Student: The target is a surface antigen domain-containing protein from Burkholderiaceae: MPSLHRAPARACIRTTVAVAFAAASAGAFAANLGFLNNTPITYMKQRDLQALNKAAQTALDTKKDGESLDWNNEGTGNTVAINGTVTPHETFDSDGLKCRKITLVANAKGQTQTWAPTACKQADGKWKLKKQ
The starting nanobody is: QVQLQESGGGLVQAGGSLRLSCTTSGLDFIGPVLSWFRQAPGEEREFVGAILILDGRTDYADSVKGRFTISRDNAKNTFYLQMNSLKTEDTAVYYCAASYNVSSAYRLLPDYWGQGTQVTVSS

Computed backbone of the complex, before any changes:
């Protein structure tokens, strides 16, 4: 006695959900900055700047006026060797903040660049550049 | 984590002035190039001006030279775009940006962007 009750065949319809990714049109933007020409800062990438920032913070916190701290970019992954010094010069009070002049030196590719900004210690303990 | 936020956009009459602010967080104080860009409807984003935080040197697009000035207040983690003698062609969304990477042709390549603020200059 043949009983032919079969379940209805399911066609497995693959529903391909086409997720339309709206490509953000973040085109590369370029602007020529001639004031950076022929200076060590043009060889510095983010990790190299972080190395300099760390050295400057350490010097501002721990070095006497006139006492230098050496820095370099070893371990940053940059194939351009960069080195220099950071030296606090003058410690004074301004607007209720402890401030220090600091000389920053970077050497790269046989060129030397020097900055001499003033930094002031904020209430949160971080150093920030003073308006010159 | 670097964050940038613009403010101060609005409606202004031609010939007028407006100051934009960019509040920053997470930037190193020996830091990147800070810049302003703008985008008009249907146009590509274009450079307006830049400042190197460390020494205050600036440069500007030819279309805004003499009318726009960038300044900073590092204690407030803020930099500004002062826009004077505004023209209807200055109407755009204005973006602040930060760049740690400068290409071999000294081209500015922003790594971080704000969300933008609308400036509308009416005749």
């Amino acid at each position: 006695m043949p009983s032919l009750h079969r379940a209805p065949a399911r066609a497995c319809i693959r529903t391909t959900v086409a997720v339309a990714f709206a490509a953000a049109s973040a085109g590369a933007f370029a602007a020529n900055l001639g004031f950076l020409n022929n200076t060590p800062i043009t060889y510095m990438k983010q990790r190299d700047l972080q190395a300099l920032n760390k050295a400057a913070q350490t010097a501002l916190d721990t070095k006497k006026d006139g006492e230098s701290l050496d820095w370099n970019n070893e371990g940053t992954g940059n194939t351009v060797a960069i080195n220099g010094t950071v030296t606090p010069h003058e410690t004074f009070d301004s607007d209720g903040l402890k401030c220090r002049k600091i000389t920053l030196v970077a050497n790269a590719k046989g060129q030397t660049q020097t900055w001499a900004p003033t930094a002031c210690k904020q209430a949160d303990g971080k150093w920030k550049l003073k308006k010159q | 984590q670097v964050q940038l936020q613009e403010s101060g956009g609005g409606l202004v009459q031609a010939g007028g002035s407006l100051r934009l602010s960019c509040t920053t967080s997470g930037l190193d104080f020996i830091g990147p190039v800070l810049s302003w860009f703008r985008q008009a409807p249907g146009e590509e984003r274009e450079f307006v001006g830049a400042i190197l935080i460390l020494d205050g040197r600036t440069d500007y697009a030819d279309s805004v030279k003499g009318r726009f000035t960038i300044s900073r207040d590092n204690a407030k983690n803020t930099f500004y775009l002062q826009m004077n003698s505004l023209k209807t062609e200055d109407t755009a969304v204005y973006y602040c940006a930060a760049s740690y990477n400068v290409s071999s042709a000294y081209r500015l390549l922003p790594d971080y962007w704000g969300q933008g603020t609308q400036v509308t200059v009416s005749s």
Numbering each chain sequentially, how does the nanobody sit?

Tutor: Its CDR1 lies against target Asn53, Trp127 and Leu129, CDR2 against Phe35, Ile41 and Trp115, and CDR3 along the stretch from Ala30 to Leu49. All structures and outcomes here are computed, with no experimental check.

Student: In CDR3, Leu108 touches target Leu33 and makes a backbone hydrogen bond with Ala31. Does L108W undermine the design?

Tutor: No, it is predicted to keep pace. Tryptophan contacts both residues without that bond, so extra bulk seems merely tolerated.

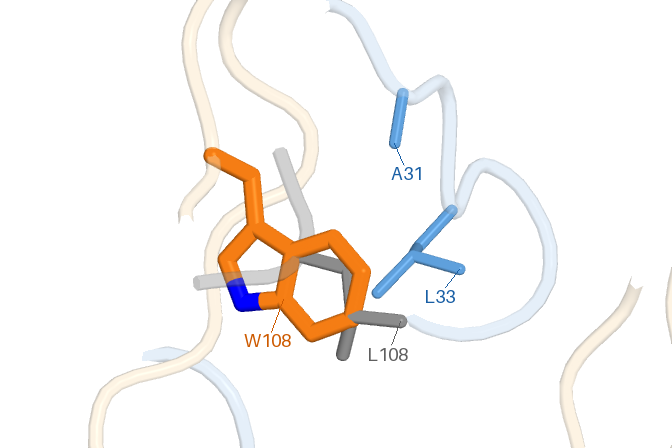
L108W beside target Ala31 and Leu33, with the old side chain gray, the new orange and target residues blue. Each close-up shows one of several predicted models, with close polar atoms joined by dashes; the description keeps to bonds found in a majority of the models.

Student: Binder Asp28 rests on target Asn53, and binder Leu54 on target Trp115. Is D28G with L54T an improvement?

Tutor: No, a predicted step backward. Glycine hardly reaches Asn53, while threonine still meets Trp115. Either smaller residue could be responsible.

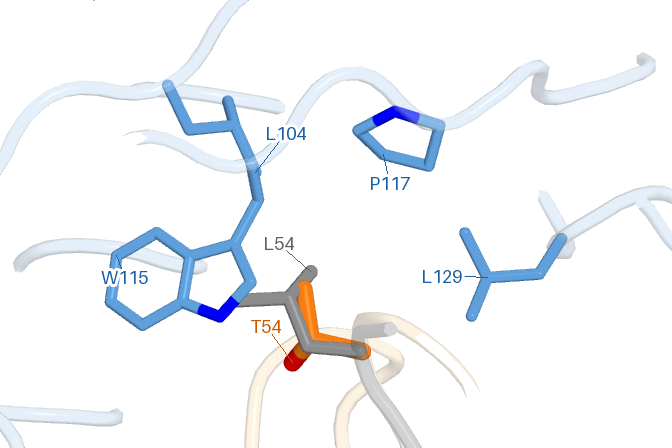
L54T among target Leu104, Trp115, Pro117 and Leu129.

Student: Binder Ile53 only grazes target Leu129. What is the predicted effect of I53L?

Tutor: None. Leucine grazes it too, suggesting a peripheral position.

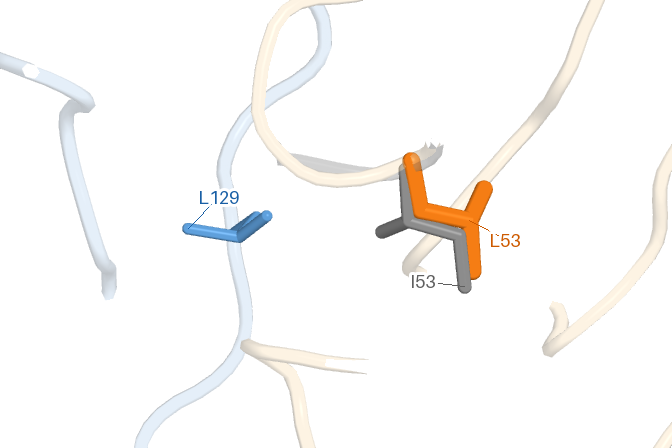
I53L near target Leu129.

Student: Does L54D alone, replacing the leucine on target Trp115, undermine binding?

Tutor: Yes, severely in the prediction, and no reliable pose emerges. A charged carboxylate probably suits this hydrophobic patch poorly.

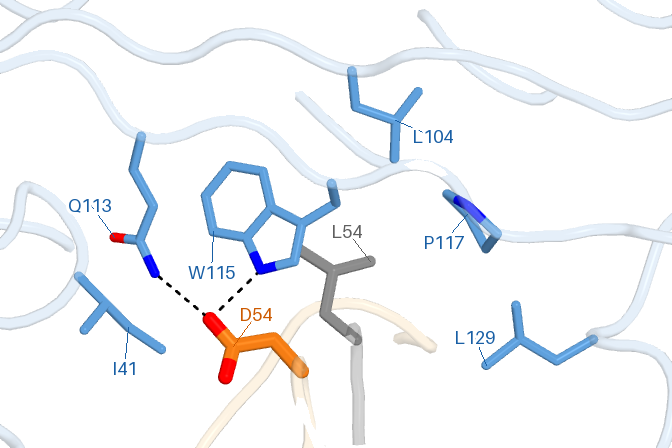
L54D with target Ile41, Leu104, Trp115 and their neighbors.

Student: Binder Leu109 just brushes target Phe29. Is L109M an improvement?

Tutor: No, the predictions are roughly equal. Methionine, another greasy side chain, also makes only glancing contact.

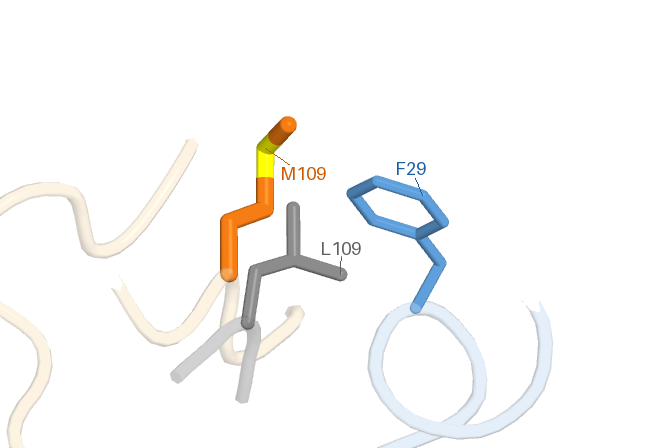
L109M near target Phe29.

Student: Binder Asp55 lies against target Trp115. A verdict on the predicted effect of D55E?

Tutor: Improvement. Glutamate hydrogen-bonds to target Gln113 and Trp115, plausibly thanks to its longer reach. The pose also shifts, and binder Asn101 bonds to the backbone of target Thr42. This mutant becomes the best design so far.

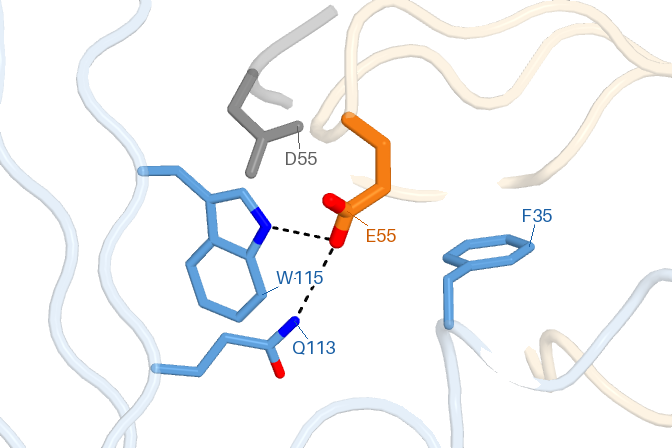
D55E with target Phe35, Gln113 and Trp115.

Student: Binder Phe29 now contacts target Asn53, Gln57, Leu60, Trp127, Lys128 and Leu129, and Leu54 still meets target Trp115. Does F29V with L54F undermine that?

Tutor: Yes, by a wide predicted margin. Valine keeps only Leu129 and a backbone bond to Asn53, while Phe54 adds target Ile41 in a shifted pose. Losing the CDR1 ring may hurt, but the mutations cannot be separated.

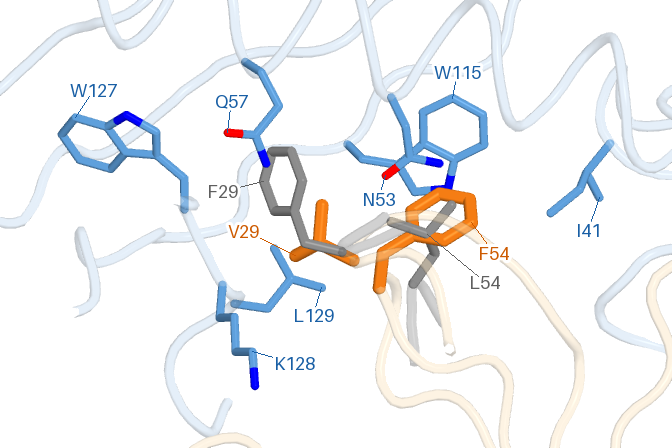
F29V and L54F amid target Ile41, Asn53, Trp115, Trp127 and Leu129.

Student: Binder Tyr100 leans on target Gln46 and Leu49. Is Y100K, with L54M at the Trp115 contact, an improvement?

Tutor: No, a large predicted step backward, with no dependable pose. Charge near target Leu49 or the loss of leucine's branched shape could each contribute.

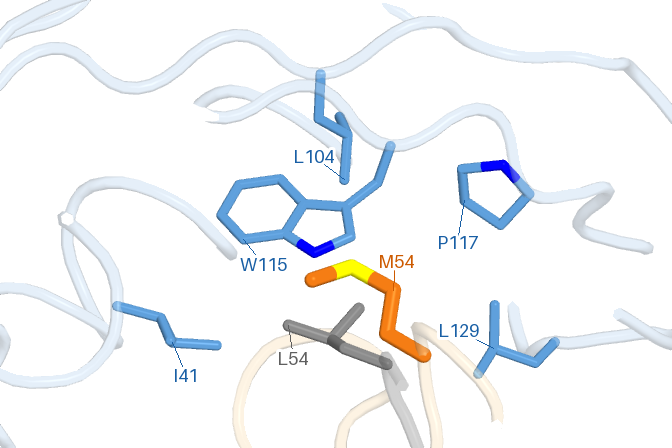
L54M surrounded by target Ile41, Leu104, Trp115, Pro117 and Leu129.

Student: What is the predicted effect of D28V alone, where aspartate meets target Asn53?

Tutor: Decline, and a steep one. The binder has no convincing placement. Aspartate may suit that polar neighbor or support the loop's shape.

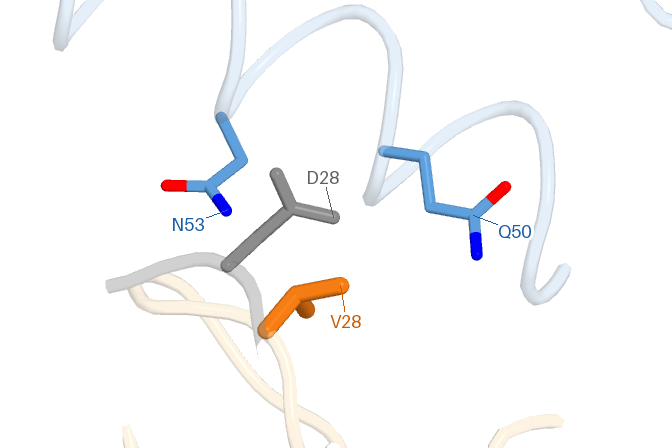
D28V near target Gln50 and Asn53.

Student: Take binder Leu54 on target Trp115, and binder Tyr100 on target Gln46 and Leu49. Does L54Y with Y100W undermine the design?

Tutor: Yes, greatly, as modelled. Yet Tyr54 hydrogen-bonds to target Gln113 and Trp115, and Trp100 adds target Lys45. The pose shifts, perhaps to accommodate the bulk, but the contacts do not explain the loss.

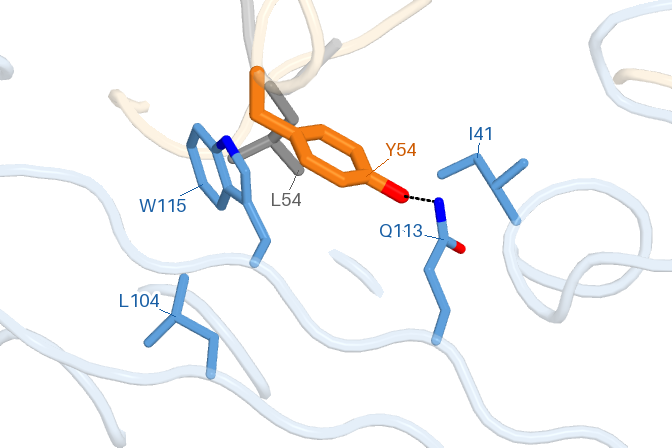
L54Y with target Ile41, Leu104, Gln113 and Trp115.

Student: Is L54H alone an improvement on leucine against target Trp115?

Tutor: No, it is predicted to be far worse. Histidine hydrogen-bonds to Trp115, but the pose moves and binder Phe29 loses target Trp127 and Lys128. One new bond apparently cannot replace leucine's fit.

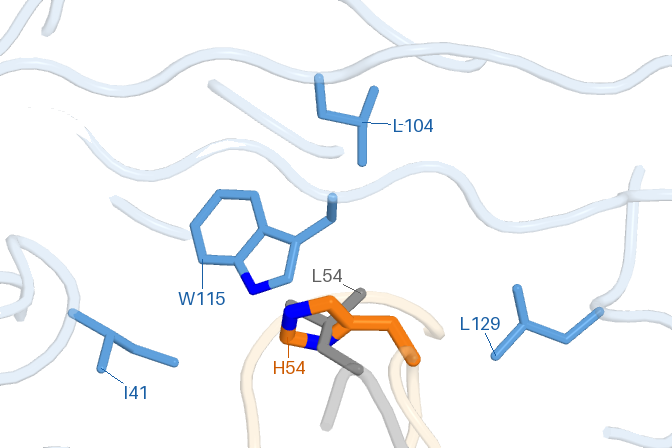
L54H with target Ile41, Leu104, Trp115 and Leu129.

Student: Binder Gly31 scarcely touches target Leu49. What is predicted for G31E together with L54R, again at target Trp115?

Tutor: A sharp decline, without a trustworthy pose. Both mutations put charge near hydrophobic surface, so either might be to blame.

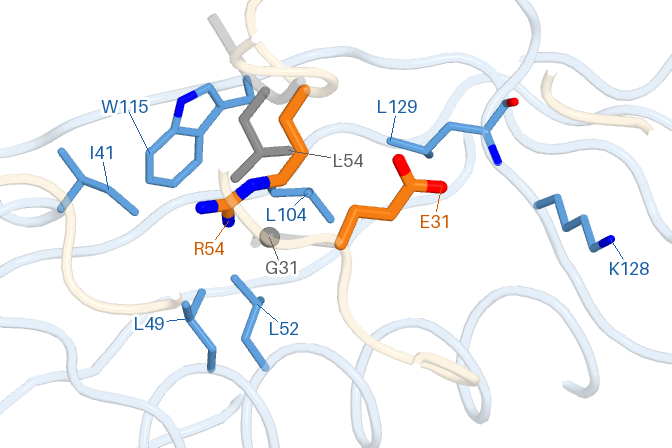
L54R and G31E laid onto the earlier design's pose, with target Ile41, Leu49, Leu104, Trp115 and nearby residues.

Student: Binder Glu55 bonds to target Gln113 and Trp115, and binder Tyr100 touches target Gln46 and Leu49. Does E55D with Y100L undermine this?

Tutor: No, it is predicted to build on it, becoming the best design so far. Asp55 bonds to Trp115, Leu100 touches Gln46, and binder Leu54 gains target Leu104 as the pose shifts. Since E55D restores the original residue, Y100L alone accounts for the gain over the start. Perhaps the smaller side chain lets the binder settle better.

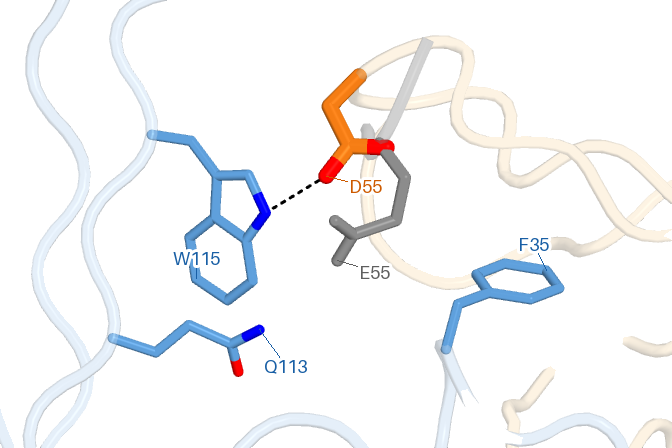
E55D beside target Phe35, Gln113 and Trp115.

Student: Binder Gly31 skims target Ile41 and Leu49, while binder Val102 contacts target Leu36, Ile41 and Thr42. Is G31Y with V102A an improvement?

Tutor: No, a major predicted setback. Tyrosine finds no stable contact, alanine loses Leu36, and binder Asp55 loses its bond to target Trp115. A ring replacing glycine might distort CDR1, though this pair cannot establish that.

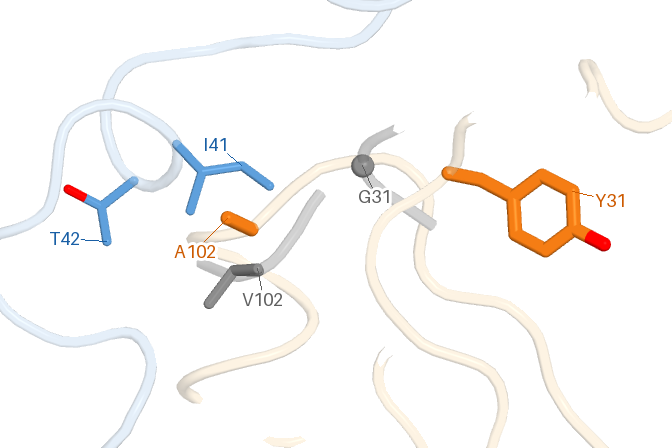
V102A and G31Y, with the old binder laid onto the new pose and target Ile41 and Thr42 drawn.

Student: Binder Leu52 rests on target Ile41. What is predicted for L52F with V102A, again trimming the valine beside target Leu36, Ile41 and Thr42?

Tutor: Improvement. Phenylalanine spans target Phe35, Leu36, Ile41 and Trp115, and alanine keeps Leu36 and Ile41. The ring plausibly fills that hydrophobic surface, though neither mutation is tested alone. V102A is acceptable here, casting more suspicion on G31Y. Both L52F and V102A join the best design so far.

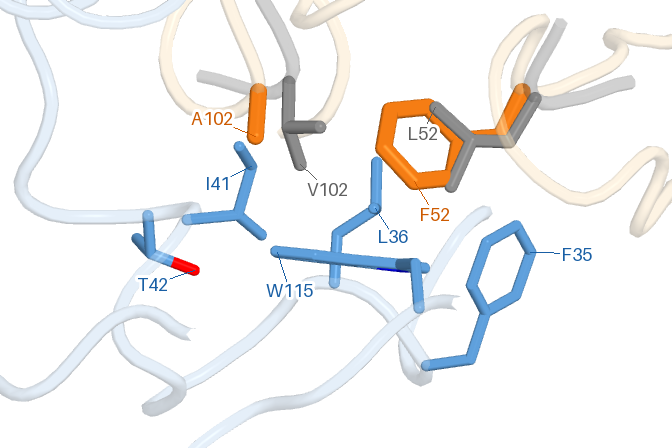
L52F and V102A with target Phe35, Leu36, Ile41, Thr42 and Trp115.

Student: Binder Leu54 now nestles among target Leu104, Trp115 and Pro117. Does L54W undermine that?

Tutor: Yes, heavily in the prediction. Tryptophan keeps only Trp115, and binder Asp55 loses its contact there. The indole is probably too large for the niche.

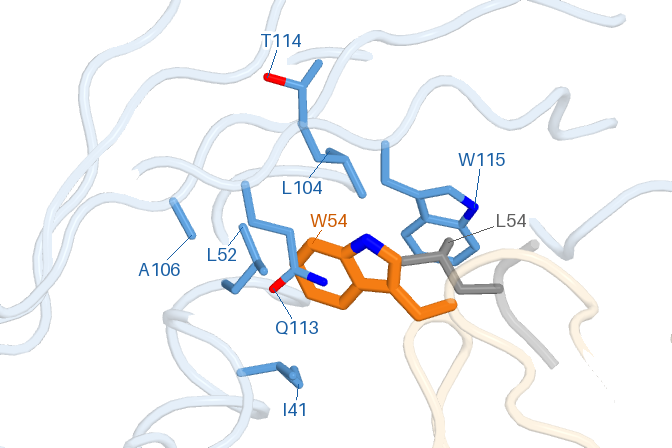
L54W with target Ile41, Leu104, Trp115 and surrounding residues.

Student: Which design is best overall?

Tutor: The one carrying L52F, Y100L and V102A, predicted to be far better than the start: QVQLQESGGGLVQAGGSLRLSCTTSGLDFIGPVLSWFRQAPGEEREFVGAIFILDGRTDYADSVKGRFTISRDNAKNTFYLQMNSLKTEDTAVYYCAASLNASSAYRLLPDYWGQGTQVTVSS

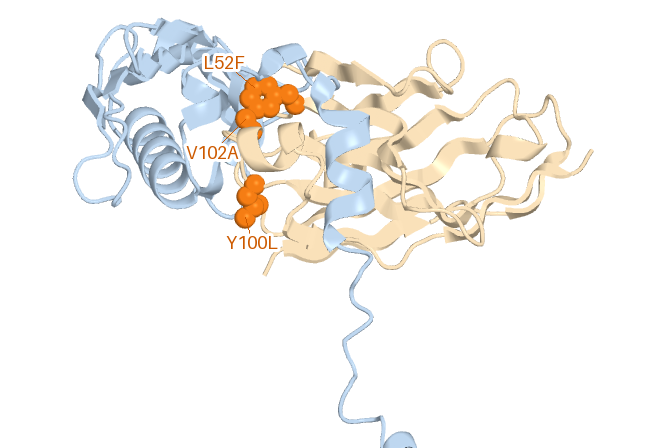
The final complex, with target pale blue, binder pale orange and side chains differing from the start as orange spheres.

Student: So what does this target want?

Tutor: The predictions favor a closely fitted hydrophobic CDR2: Phe52 across target Phe35, Leu36, Ile41 and Trp115, Leu54 among target Leu104, Trp115 and Pro117, and an acidic residue at 55. In CDR1, they favor keeping Asp28 by target Asn53, Phe29 on target Trp127 and Leu129, and Ile30 on target Leu52 and Leu104. CDR3 does well with modest side chains, Ala102 and Leu100, although the latter ends up without a clear contact. Binder positions 53, 108 and 109 tolerate the hydrophobic swaps tried.

Avoid valine at binder position 28, and be wary of replacing Gly31, though it only changes in pairs. Above all, keep Leu54: every mutant altering it is predicted to be worse, including those with aspartate, histidine or tryptophan as the sole change.